What a Pseudomonas DUF4440 Protein Asks of a Binder

The target is a DUF4440 domain-containing protein from Pseudomonas.
Target sequence: MKLKTGLACAALMLLTACGTFKPKSDDQIVTDRGEQRLQALKQGDYEKAYSFMSPTYRATSSLDRFKATVGRGAAMMQDYKVGEAKCEVDTCTLQVSANYHFLDKGARVPTKPMTVPRTNLERWIKVDGDWWFVKID
Starting binder, the first baseline: NNDDNENITIQDLKDDLKIFEQDGDEDEFDKLAKKIYDKMYIVSEKLKKNDDPFSEDRKKFDELLEILYKLLSKVGEGDVDFLKMFMQ

A model of the two together, with the target as the first chain:
Amino acid sequence: MKLKTGLACAALMLLTACGTFKPKSDDQIVTDRGEQRLQALKQGDYEKAYSFMSPTYRATSSLDRFKATVGRGAAMMQDYKVGEAKCEVDTCTLQVSANYHFLDKGARVPTKPMTVPRTNLERWIKVDGDWWFVKID
Amino acid sequence: NNDDNENITIQDLKDDLKIFEQDGDEDEFDKLAKKIYDKMYIVSEKLKKNDDPFSEDRKKFDELLEILYKLLSKVGEGDVDFLKMFMQ
């Protein structure tokens, strides 16, 4: 009795999984990867964050250089929200909103601490079937 | 001096920067940096209420950040790499 019921539930679970796990669209892939990159930055996992950078970036900028340039800004990020991805063939833009703590305690000039919201349009490119973040300077 | 930052325009700060670059001293640096930062603070409070990447307030903040970056770079003060993050 229970074995037959268990087999039916297992088969139904497999059918449900097939029906609910559609192939991800490019929009969803970029949104998911963008979320993972920002989460890695917020956690200070700069090796993981670096792994989302394009192959060209990683060929020309070391992890140590990445930490020195990106890590300081990421340490000021208080929170983030990943927004809409808009994809065309091999390029996507991903809207990202974040709040940054803009205070230089070593500053020569007395300043009030401020939280600066910033919404950026991240650029993502598809290279050899994989999506990569492109840093625009 | 209790000068109102609300009356200071971005063009006023650009003009002040040009004057400072010609003959500014340490006291003039401190005054100008404070004016810029206080204006940025006011604009940042407006940005908290309206997080629109294409708003006029975001454009104002980015212009102020550019002025501050130029001032700090001229005298070798501050952490200009930190400021570059916001100029992206």
């Amino acid at each position: 009795m229970k074995l037959k019921t268990g087999l039916a539930c297992a088969a139904l679970m497999l059918l449900t999984a097939c029906g609910t796990f559609k192939p991800k669209s490019d929009d969803q892939i970029v949104t998911d990867r963008g979320e993972q990159r920002l989460q890695a930055l917020k956690q200070g996992d700069y090796e993981k964050a670096y792994s989302f950078m394009s192959p060209t970036y990683r060929a020309t900028s070391s992890l140590d250089r990445f930490k020195a340039t990106v890590g300081r800004g990421a340490a000021m990020m208080q929170d983030y929200k990943v927004g809409e991805a808009k994809c065309e063939v091999d390029t996507c833009t991903l809207q990202v909103s974040a709040n940054y703590h803009f205070l230089d305690k070593g500053a020569r000039v007395p300043t009030k601490p401020m939280t600066v919201p910033r919404t950026n349009l991240e650029r993502w490119i598809k290279v050899d079937g994989d999506w990569w973040f492109v840093k625009i300077d | 001096n209790n000068d109102d930052n609300e009356n200071i325009t971005i063009q006023d700060l650009k003009d002040d920067l040009k004057i400072f670059e010609q003959d500014g001293d340490e006291d003039e640096f401190d005054k100008l940096a404070k004016k810029i930062y206080d204006k940025m603070y006011i604009v940042s409070e407006k940005l908290k209420k309206n997080d629109d990447p294409f708003s006029e307030d975001r454009k104002k903040f980015d212009e102020l950040l550019e002025i501050l970056y130029k001032l700090l770079s001229k005298v070798g003060e501050g952490d200009v790499d930190f400021l570059k993050m916001f100029m992206q």
The structures and the binding effects described here are all computed, not measured; plausible as they are, they remain predictions.

1. Would you be able to tell me whether K48E/G78I damages the interface between this binder and the target? Prediction: yes, binding likely suffers, and the baseline stays as it is. The binder's Lys48, on its third helix, lies against the target's Thr115 and Pro117. Glu48 keeps Thr115, adding a hydrogen bond to its backbone, but loses Pro117. Ile78, in the loop before the last helix, gains contact with the target's Gly106, where Gly78 has only a faint touch on Asp104. The binder's Asp51 also loses its hydrogen bond to the target's Thr119. Perhaps the new contacts do not repay the lost ones; the pair cannot be separated.

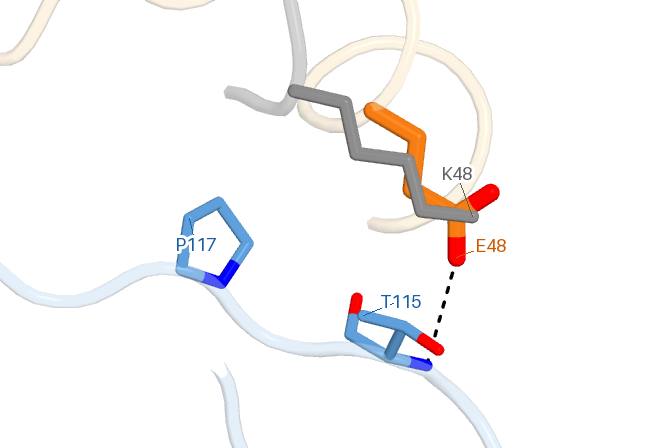
Close-up of K48E, with the old side chain in gray, the new one in orange and the target's Thr115 and Pro117 in blue. Dashes in these pictures mark polar contacts in a single prediction; the text follows the consensus of the predictions, so the two can differ.

2. May I ask you to tell me whether the F29Y/R58Q mutant binds the target less or more avidly than the baseline? Prediction: about equally avidly, so neither replacement is carried forward. On the binder's third helix, Tyr29 keeps the contact that Phe29 has with the target's Arg108. On the fourth helix, the binder's Arg58 sits close to the target's Arg118, positive beside positive. Gln58 removes that clash of charge but keeps only slight contact with Arg118 and Pro117. Meanwhile the binder's Tyr37 trades contacts with Phe102 and Met114 for others with Ala107 and Val109. Gains and losses may simply cancel.

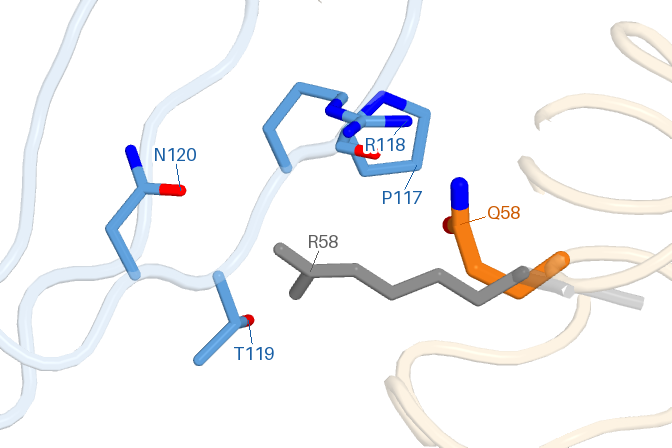
Close-up of R58Q, with the target's Pro117, Arg118, Thr119 and Asn120.

3. Would one anticipate the E26D/F29M mutant to bind the target less well than the baseline? Prediction: no, comparable binding is anticipated, and the baseline stands. Both residues are on the binder's third helix, facing the target's Arg108. Asp26 keeps the salt bridge that Glu26 makes, though its shorter side chain gives up the broader contact. Met29 only grazes Arg108, where Phe29 rests against it. The surviving charge pair may be what matters most here, since an acid still meets an arginine.

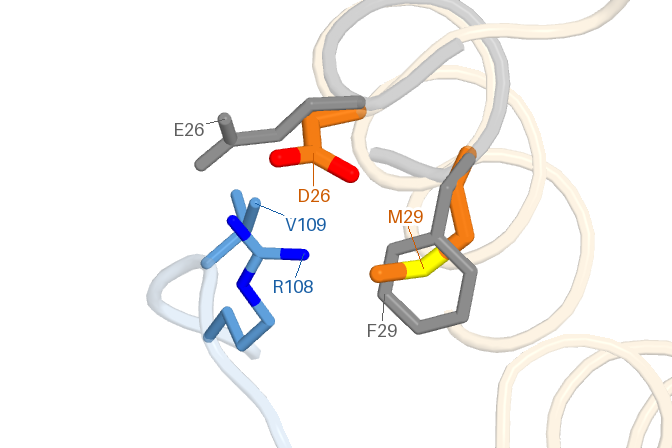
Close-up of E26D and F29M, with the target's Arg108 and Val109.

4. Would you be able to tell me whether D51S/D79F damages the interface? Prediction: yes, binding likely suffers, and both replacements are dropped. In the baseline, the binder's Asp51, in the loop after the third helix, hydrogen-bonds to the target's Thr119, and Asp79, in the loop before the last helix, forms a salt bridge with the target's Arg72. The mutant's modelled pose is too uncertain for its contacts to be read. One plausible cost is at position 79, where phenylalanine has no charge to offer Arg72, but the pair leaves the blame shared.

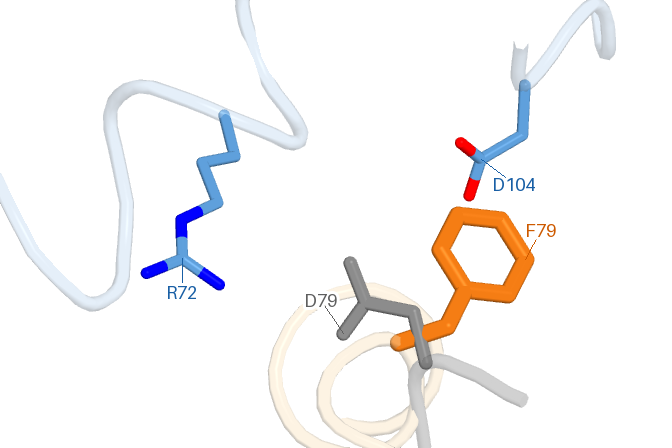
Close-up of D79F, with the target's Arg72 and Asp104.

5. Does the L47F/D62G mutant bind the target less or more avidly than the baseline? Prediction: less avidly, and the baseline is unchanged. The binder's Leu47, late in the third helix, rests on the target's Pro117. Asp62, on the fourth helix, forms a salt bridge with the target's Arg118. Again no dependable pose emerges for the mutant, so its new contacts are unknown. Glycine has no side chain with which to answer Arg118, which may explain part of the loss; whether the bulkier Phe47 also hurts cannot be told.

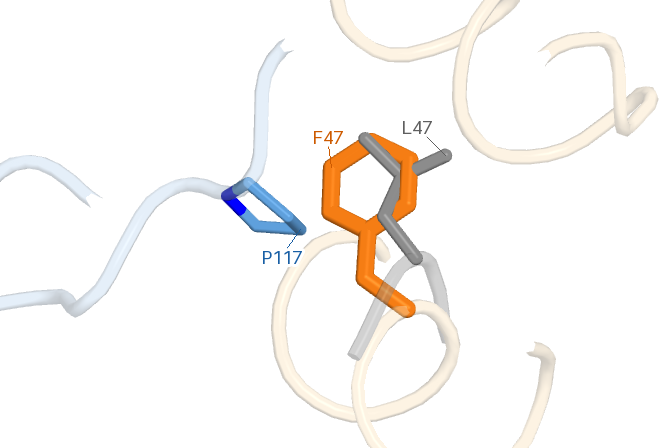
Close-up of L47F, with the target's Pro117.

6. Would one anticipate the A33Q/K84T mutant to bind the target less well than the baseline? Prediction: no; one would anticipate better binding, and both replacements enter the new baseline. The binder's Ala33, in the third helix, makes one small contact with the target's Val109. Gln33 reaches a different spot, hydrogen-bonding to Asp104 and touching Ala107. Position 84, on the last helix, has no steady contact with the target either before or after. The gain may therefore come mainly from Gln33, whose polar side chain can pair with an aspartate as alanine cannot, though the two replacements are not tested apart.

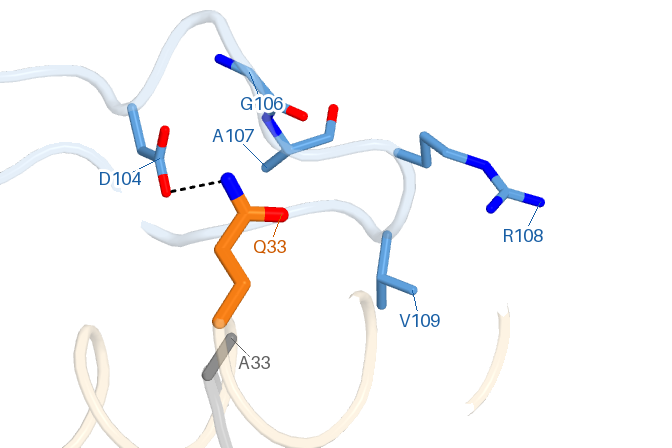
Close-up of A33Q, with the target's Asp104, Gly106, Ala107, Arg108 and Val109.

7. Starting from that new baseline, does S44V/D51P damage the interface? Prediction: no, binding likely holds, but it does not improve, so the baseline stays. Val44, on the binder's third helix, settles against the target's Met114 and Val116, where Ser44 has only light contact. In the following loop, Asp51 hydrogen-bonds to the target's Thr119 and touches Pro117 and Arg118; Pro51 keeps just a trace of Thr119. A nonpolar gain at 44 may be offsetting a polar loss at 51.

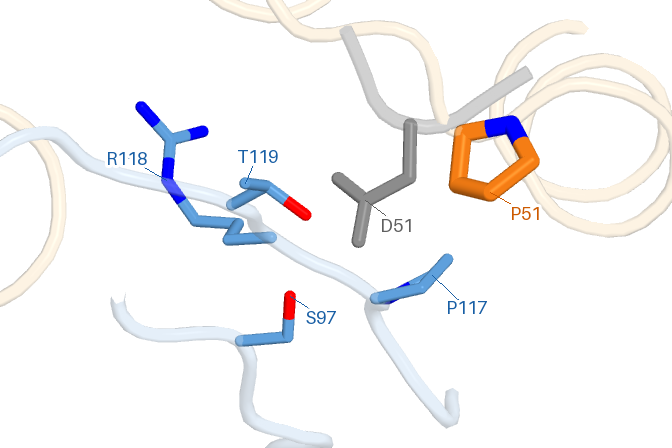
Close-up of D51P, with the target's Ser97, Pro117, Arg118 and Thr119.

8. Now take E26S/Y69W: is this mutant less or more avid than the baseline? Prediction: equally avid, more or less, and nothing is carried forward. Ser26 loses the salt bridge between the binder's Glu26 and the target's Arg108, leaving only a faint touch. Position 69, on the fourth helix, has no steady contact with the target as tyrosine or as tryptophan. Why is the lost charge pair not costly? Possibly because the binder's Asp30, one turn along the same helix, also offers Arg108 a negative charge.

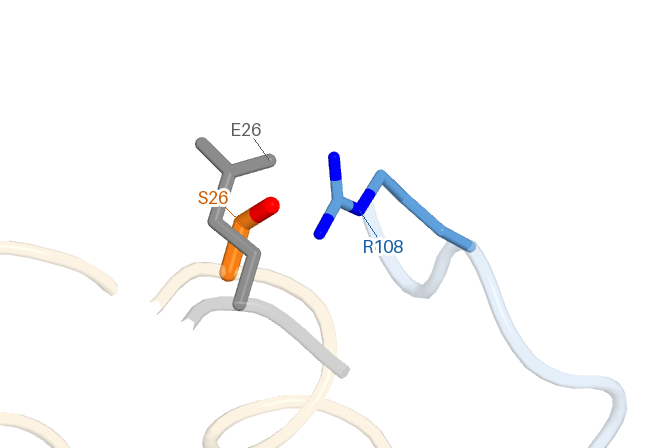
Close-up of E26S, with the target's Arg108.

9. Would one anticipate the Q33M/K48R mutant to bind the target less well than the baseline? Prediction: yes, weaker binding is anticipated, and Gln33 and Lys48 both stay. Met33 has no steady contact with the target, so the hydrogen bond to Asp104 and the contact with Ala107 both vanish. Arg48 keeps the target's Pro117 but lets go of Thr115. The binder's Arg58 also gives up its hydrogen bonds to Thr119 and Asn120 for one to the backbone of Pro117. A likely reason is that methionine cannot hydrogen-bond to Asp104 as glutamine does.

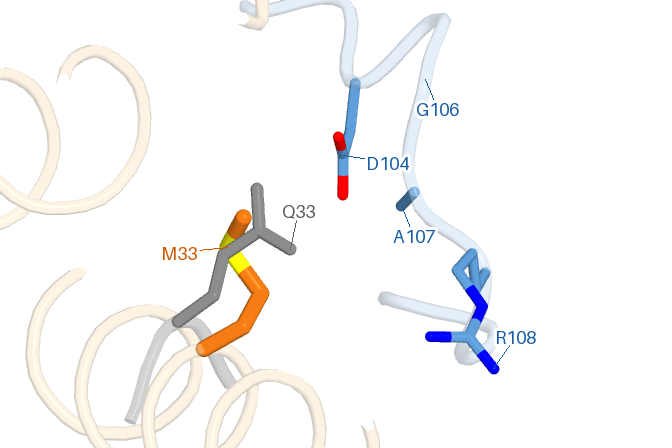
Close-up of Q33M, with the target's Asp104, Gly106, Ala107 and Arg108.

10. Would you be able to tell me whether R58V/F82M damages the interface between binder and target? Prediction: no, it likely benefits binding, and both replacements join the baseline. This looks odd at first. The binder's Arg58 has hydrogen bonds to the target's Thr119 and Asn120, yet Val58 merely brushes Arg118. On the last helix, Met82 loses the contact of Phe82 with the target's Phe102, while the neighboring Met85 picks that contact up. Removing a positive charge beside Arg118 may help, but R58Q removes it too, without a gain in its own pair. The contacts do not settle the matter.

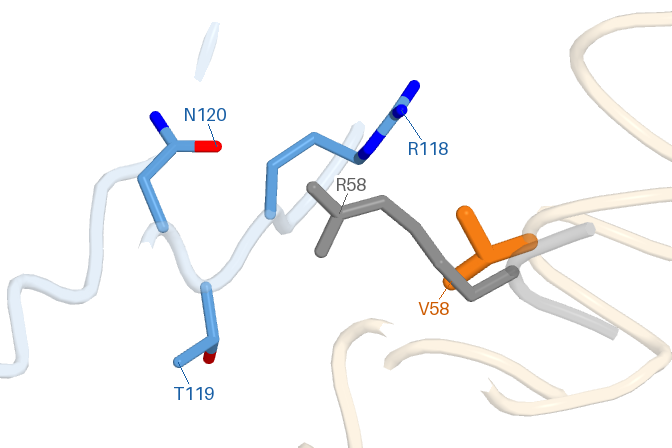
Close-up of R58V, with the target's Arg118, Thr119 and Asn120.

11. May I ask whether the L47A/F86A mutant binds less or more avidly than this latest baseline? Prediction: far less avidly, so both replacements are rejected. The binder's Leu47 rests on the target's Pro117. Phe86, in the C-terminal loop, lies against Tyr100, Val116 and Arg118, and its backbone hydrogen-bonds to Asn120. The mutant yields no pose firm enough to read. Alanine is much smaller than either original side chain, so a large loss of nonpolar contact is a reasonable inference, with the shares of 47 and 86 unknown.

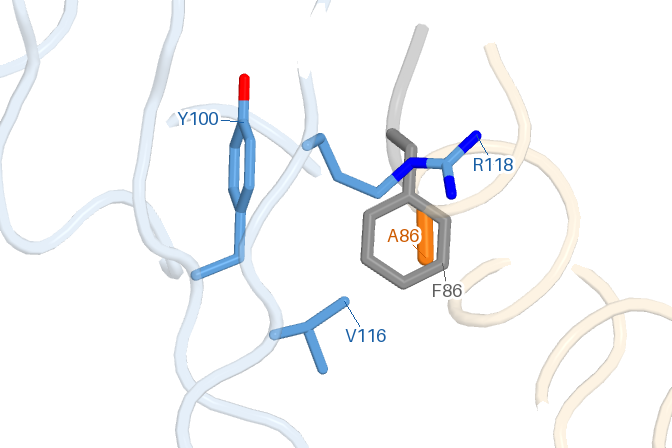
Close-up of F86A, with the target's Tyr100, Val116 and Arg118.

12. If alanine is too small, what of a larger aliphatic side chain: is L72Y/F86I anticipated to bind less well than the baseline? Prediction: yes, much weaker binding is anticipated, and the baseline holds. Tyr72, on the fourth helix, exchanges the contact of Leu72 with the target's Gly106 for a hydrogen bond to Asp104. Ile86 still touches Phe102 and Arg118 but loses Tyr100 and Val116. The whole pose shifts, and the binder's Gln33 loses its hydrogen bond to Asp104. Isoleucine lacks the flat aromatic ring of phenylalanine, which may matter beside Tyr100.

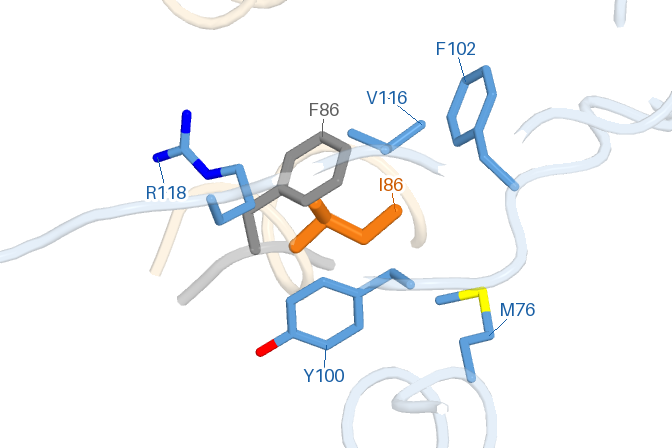
Close-up of F86I, with the target's Met76, Tyr100, Phe102, Val116 and Arg118.

13. Does D51S/V58Y damage the interface? Prediction: yes, binding likely suffers badly, and Asp51 and Val58 remain. In the baseline, the backbone of the binder's Asp51 hydrogen-bonds to the target's Thr119, and Val58 lightly touches Arg118. No reliable pose is available for the mutant, so the contacts cannot explain the fall. Tyrosine is far larger than valine, and crowding at 58 is one possibility, but Ser51 arrives at the same time.

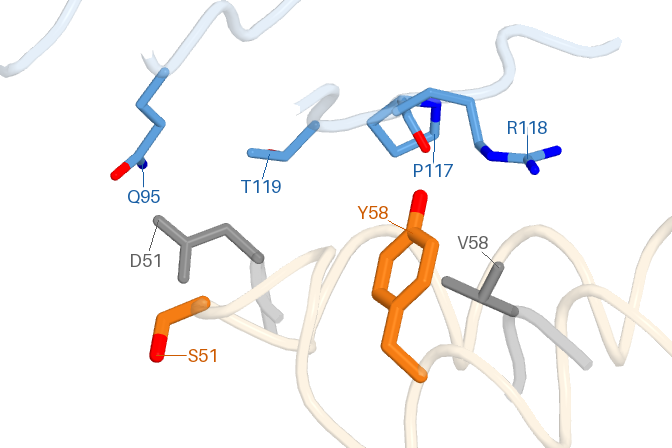
Close-up of V58Y and D51S, the mutant laid onto the earlier design's pose, with the target's Gln95, Pro117, Arg118 and Thr119.

14. Is the E26D/F86P mutant less or more avid than the baseline? Prediction: far less avid, and neither replacement is kept. Asp26 is left with a slight touch on the target's Arg108, without the salt bridge of Glu26. Pro86 contacts only Asn120, losing Tyr100, Val116 and Arg118 as well as the backbone hydrogen bond. The pose shifts too. Since E26D costs little when paired with F29M, the loss of the aromatic ring at 86 is the likelier cause, though the baselines differ.

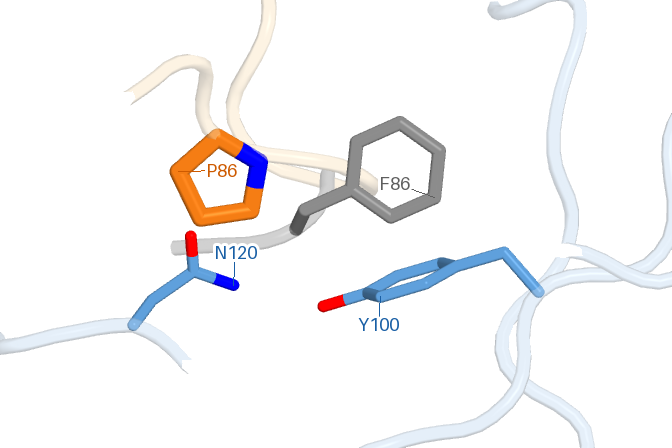
Close-up of F86P, the old binder laid onto the new pose, with the target's Tyr100 and Asn120.

15. Would one anticipate the Q33Y/F61L mutant to bind the target less well than the baseline? Prediction: yes, far weaker binding is anticipated, and the baseline is kept. Tyr33 still hydrogen-bonds to the target's Asp104 and still touches Ala107, but the bond from Gln33 to the backbone of Gly106 is gone. On the fourth helix, Leu61 keeps the target's Val116 and loses Met114, which Phe61 also covers. Smaller nonpolar cover at 61 may contribute, but these modest changes do not fully explain so large a drop.

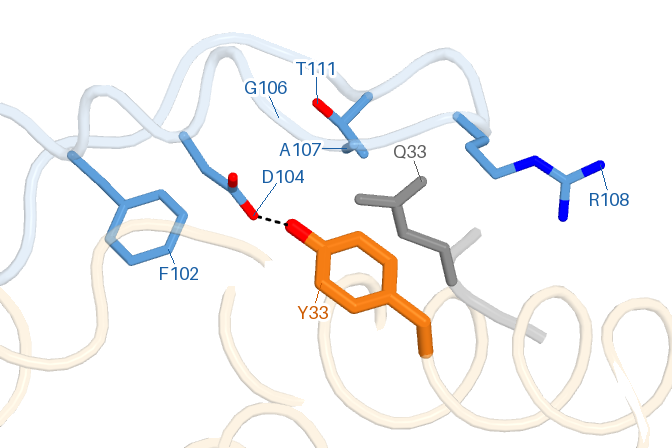
Close-up of Q33Y, with the target's Phe102, Asp104, Gly106, Ala107, Arg108 and Thr111.

16. Can you tell whether E26Q/D51P damages the interface? Prediction: yes, binding likely suffers, and the acids stay at both positions. Gln26 still lies against the target's Arg108 but, being neutral, cannot form the salt bridge. Pro51 has no steady contact, so the backbone hydrogen bond from position 51 to the target's Thr119 is lost. Each position tolerates a replacement in some other pair, so losing both anchors together may be what costs; this remains a guess.

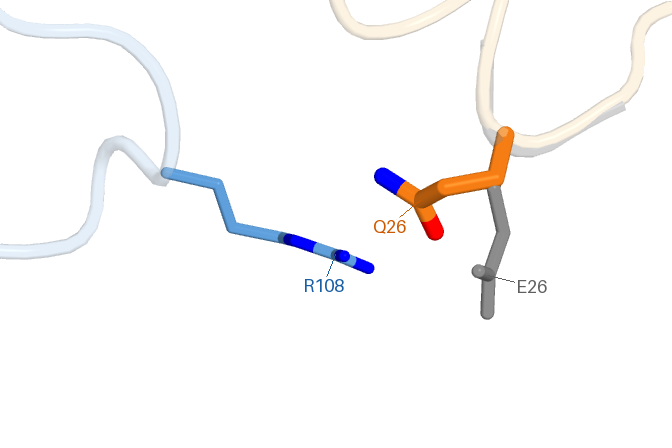
Close-up of E26Q, the old binder laid onto the new pose, with the target's Arg108.

17. Does the K48M/F86I mutant bind less or more avidly than the baseline? Prediction: far less avidly, and both replacements are dropped. Met48 loses the contact of the binder's Lys48 with the target's Pro117 and only skims Thr115. Ile86 this time keeps Tyr100, Phe102 and Arg118, yet Val116 and the backbone hydrogen bond to Asn120 are lost. The pose shifts again, and the binder's Gln33 loses Asp104. Isoleucine may be a poor substitute for an aromatic ring here, though Met48 could share the blame.

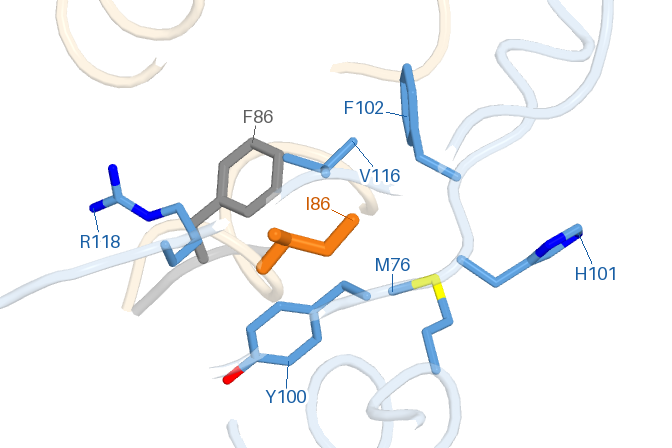
Close-up of F86I, with the target's Met76, Tyr100, His101, Phe102, Val116 and Arg118.

18. Would one anticipate the Y41F/K60E mutant to bind the target less well than the baseline? Prediction: no; better binding is anticipated, and both replacements are carried forward. On the binder's third helix, Phe41 keeps the same contacts as Tyr41, with the target's Lys112 and Met114. Position 60, on the fourth helix, has no steady contact as lysine or glutamate. Elsewhere, the binder's Phe86 gains contact with Phe102. A less polar ring may suit the side chain of Met114, but the contacts leave most of the gain unexplained.

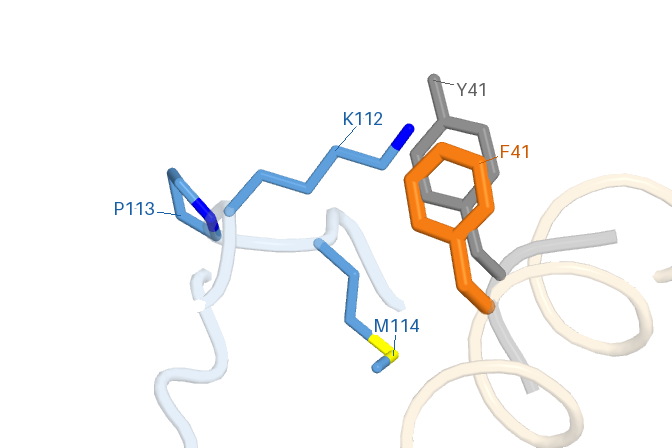
Close-up of Y41F, with the target's Lys112, Pro113 and Met114.

19. Does F86M/Q88Y damage the interface of this newest baseline? Prediction: yes, binding likely suffers severely, and the baseline survives. Met86 keeps the target's Val116 and Arg118 but loses Tyr100, Phe102 and the backbone hydrogen bond to Asn120. At the end of the chain, Tyr88 touches Val70, giving up Gly73, Tyr100 and the backbone hydrogen bond that Gln88 makes to Arg37. Methionine is nonpolar but not aromatic, which may be why it fails to replace phenylalanine; Tyr88 may add to the harm.

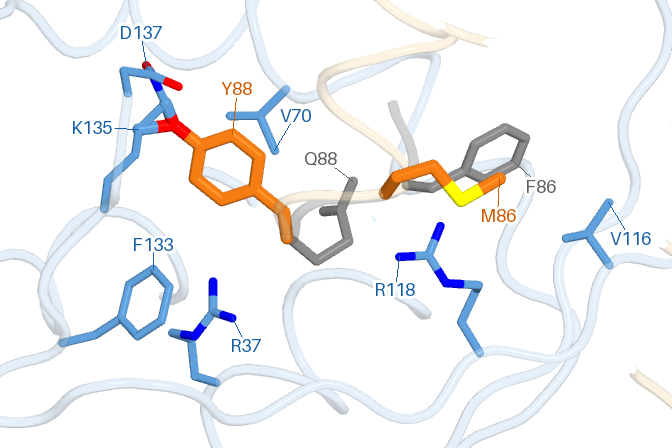
Close-up of Q88Y and F86M, with the target's Arg37, Val70, Val116, Arg118, Phe133, Lys135 and Asp137.

The best design is therefore the Y41F/K60E mutant, which also carries A33Q/K84T and R58V/F82M. It is predicted to bind far better than the starting binder.
Final sequence: NNDDNENITIQDLKDDLKIFEQDGDEDEFDKLQKKIYDKMFIVSEKLKKNDDPFSEDVKEFDELLEILYKLLSKVGEGDVDMLTMFMQ

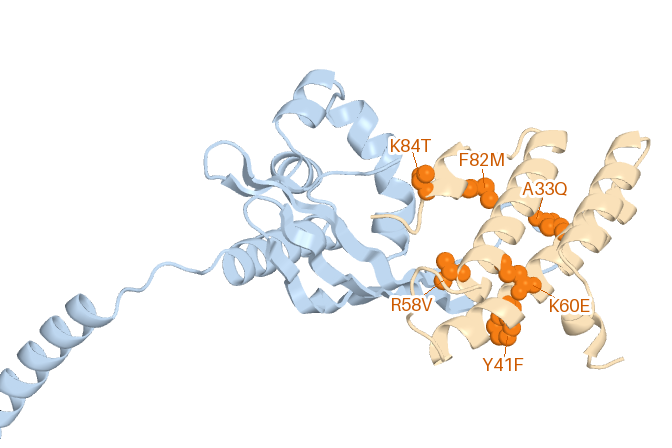
The whole final complex, with the target in pale blue, the binder in pale orange and the side chains that differ from the start as orange spheres.

So what does this target want from a binder? The predictions favor, above all, an aromatic side chain at position 86, against the target's Tyr100, Phe102, Val116 and Arg118. Alanine, isoleucine, proline and methionine all accompany large losses there, though always with a second replacement. They also favor leucine at 47 on Pro117 and lysine at 48 nearby, again judged only from pairs.

At 33, a side chain that can hydrogen-bond to Asp104 without great bulk looks best: glutamine arrives with a gain, while methionine and tyrosine accompany losses. At 41, phenylalanine serves at least as well as tyrosine. At 58, valine appears in a better pair, glutamine in a neutral one and tyrosine in a much worse one, so small and uncharged is the cautious choice.

The target's arginines call for acids: Asp79 and Asp81 for Arg72, Asp62 for Arg118, Glu26 and Asp30 for Arg108. Position 26 is the forgiving one, since aspartate and serine can each pass there without clear loss. Asp51 is less certain, as proline is tolerated in one pair and not in another. What the predictions advise against is trimming or reshaping Phe86, adding bulk at 58, and giving up several anchors at once.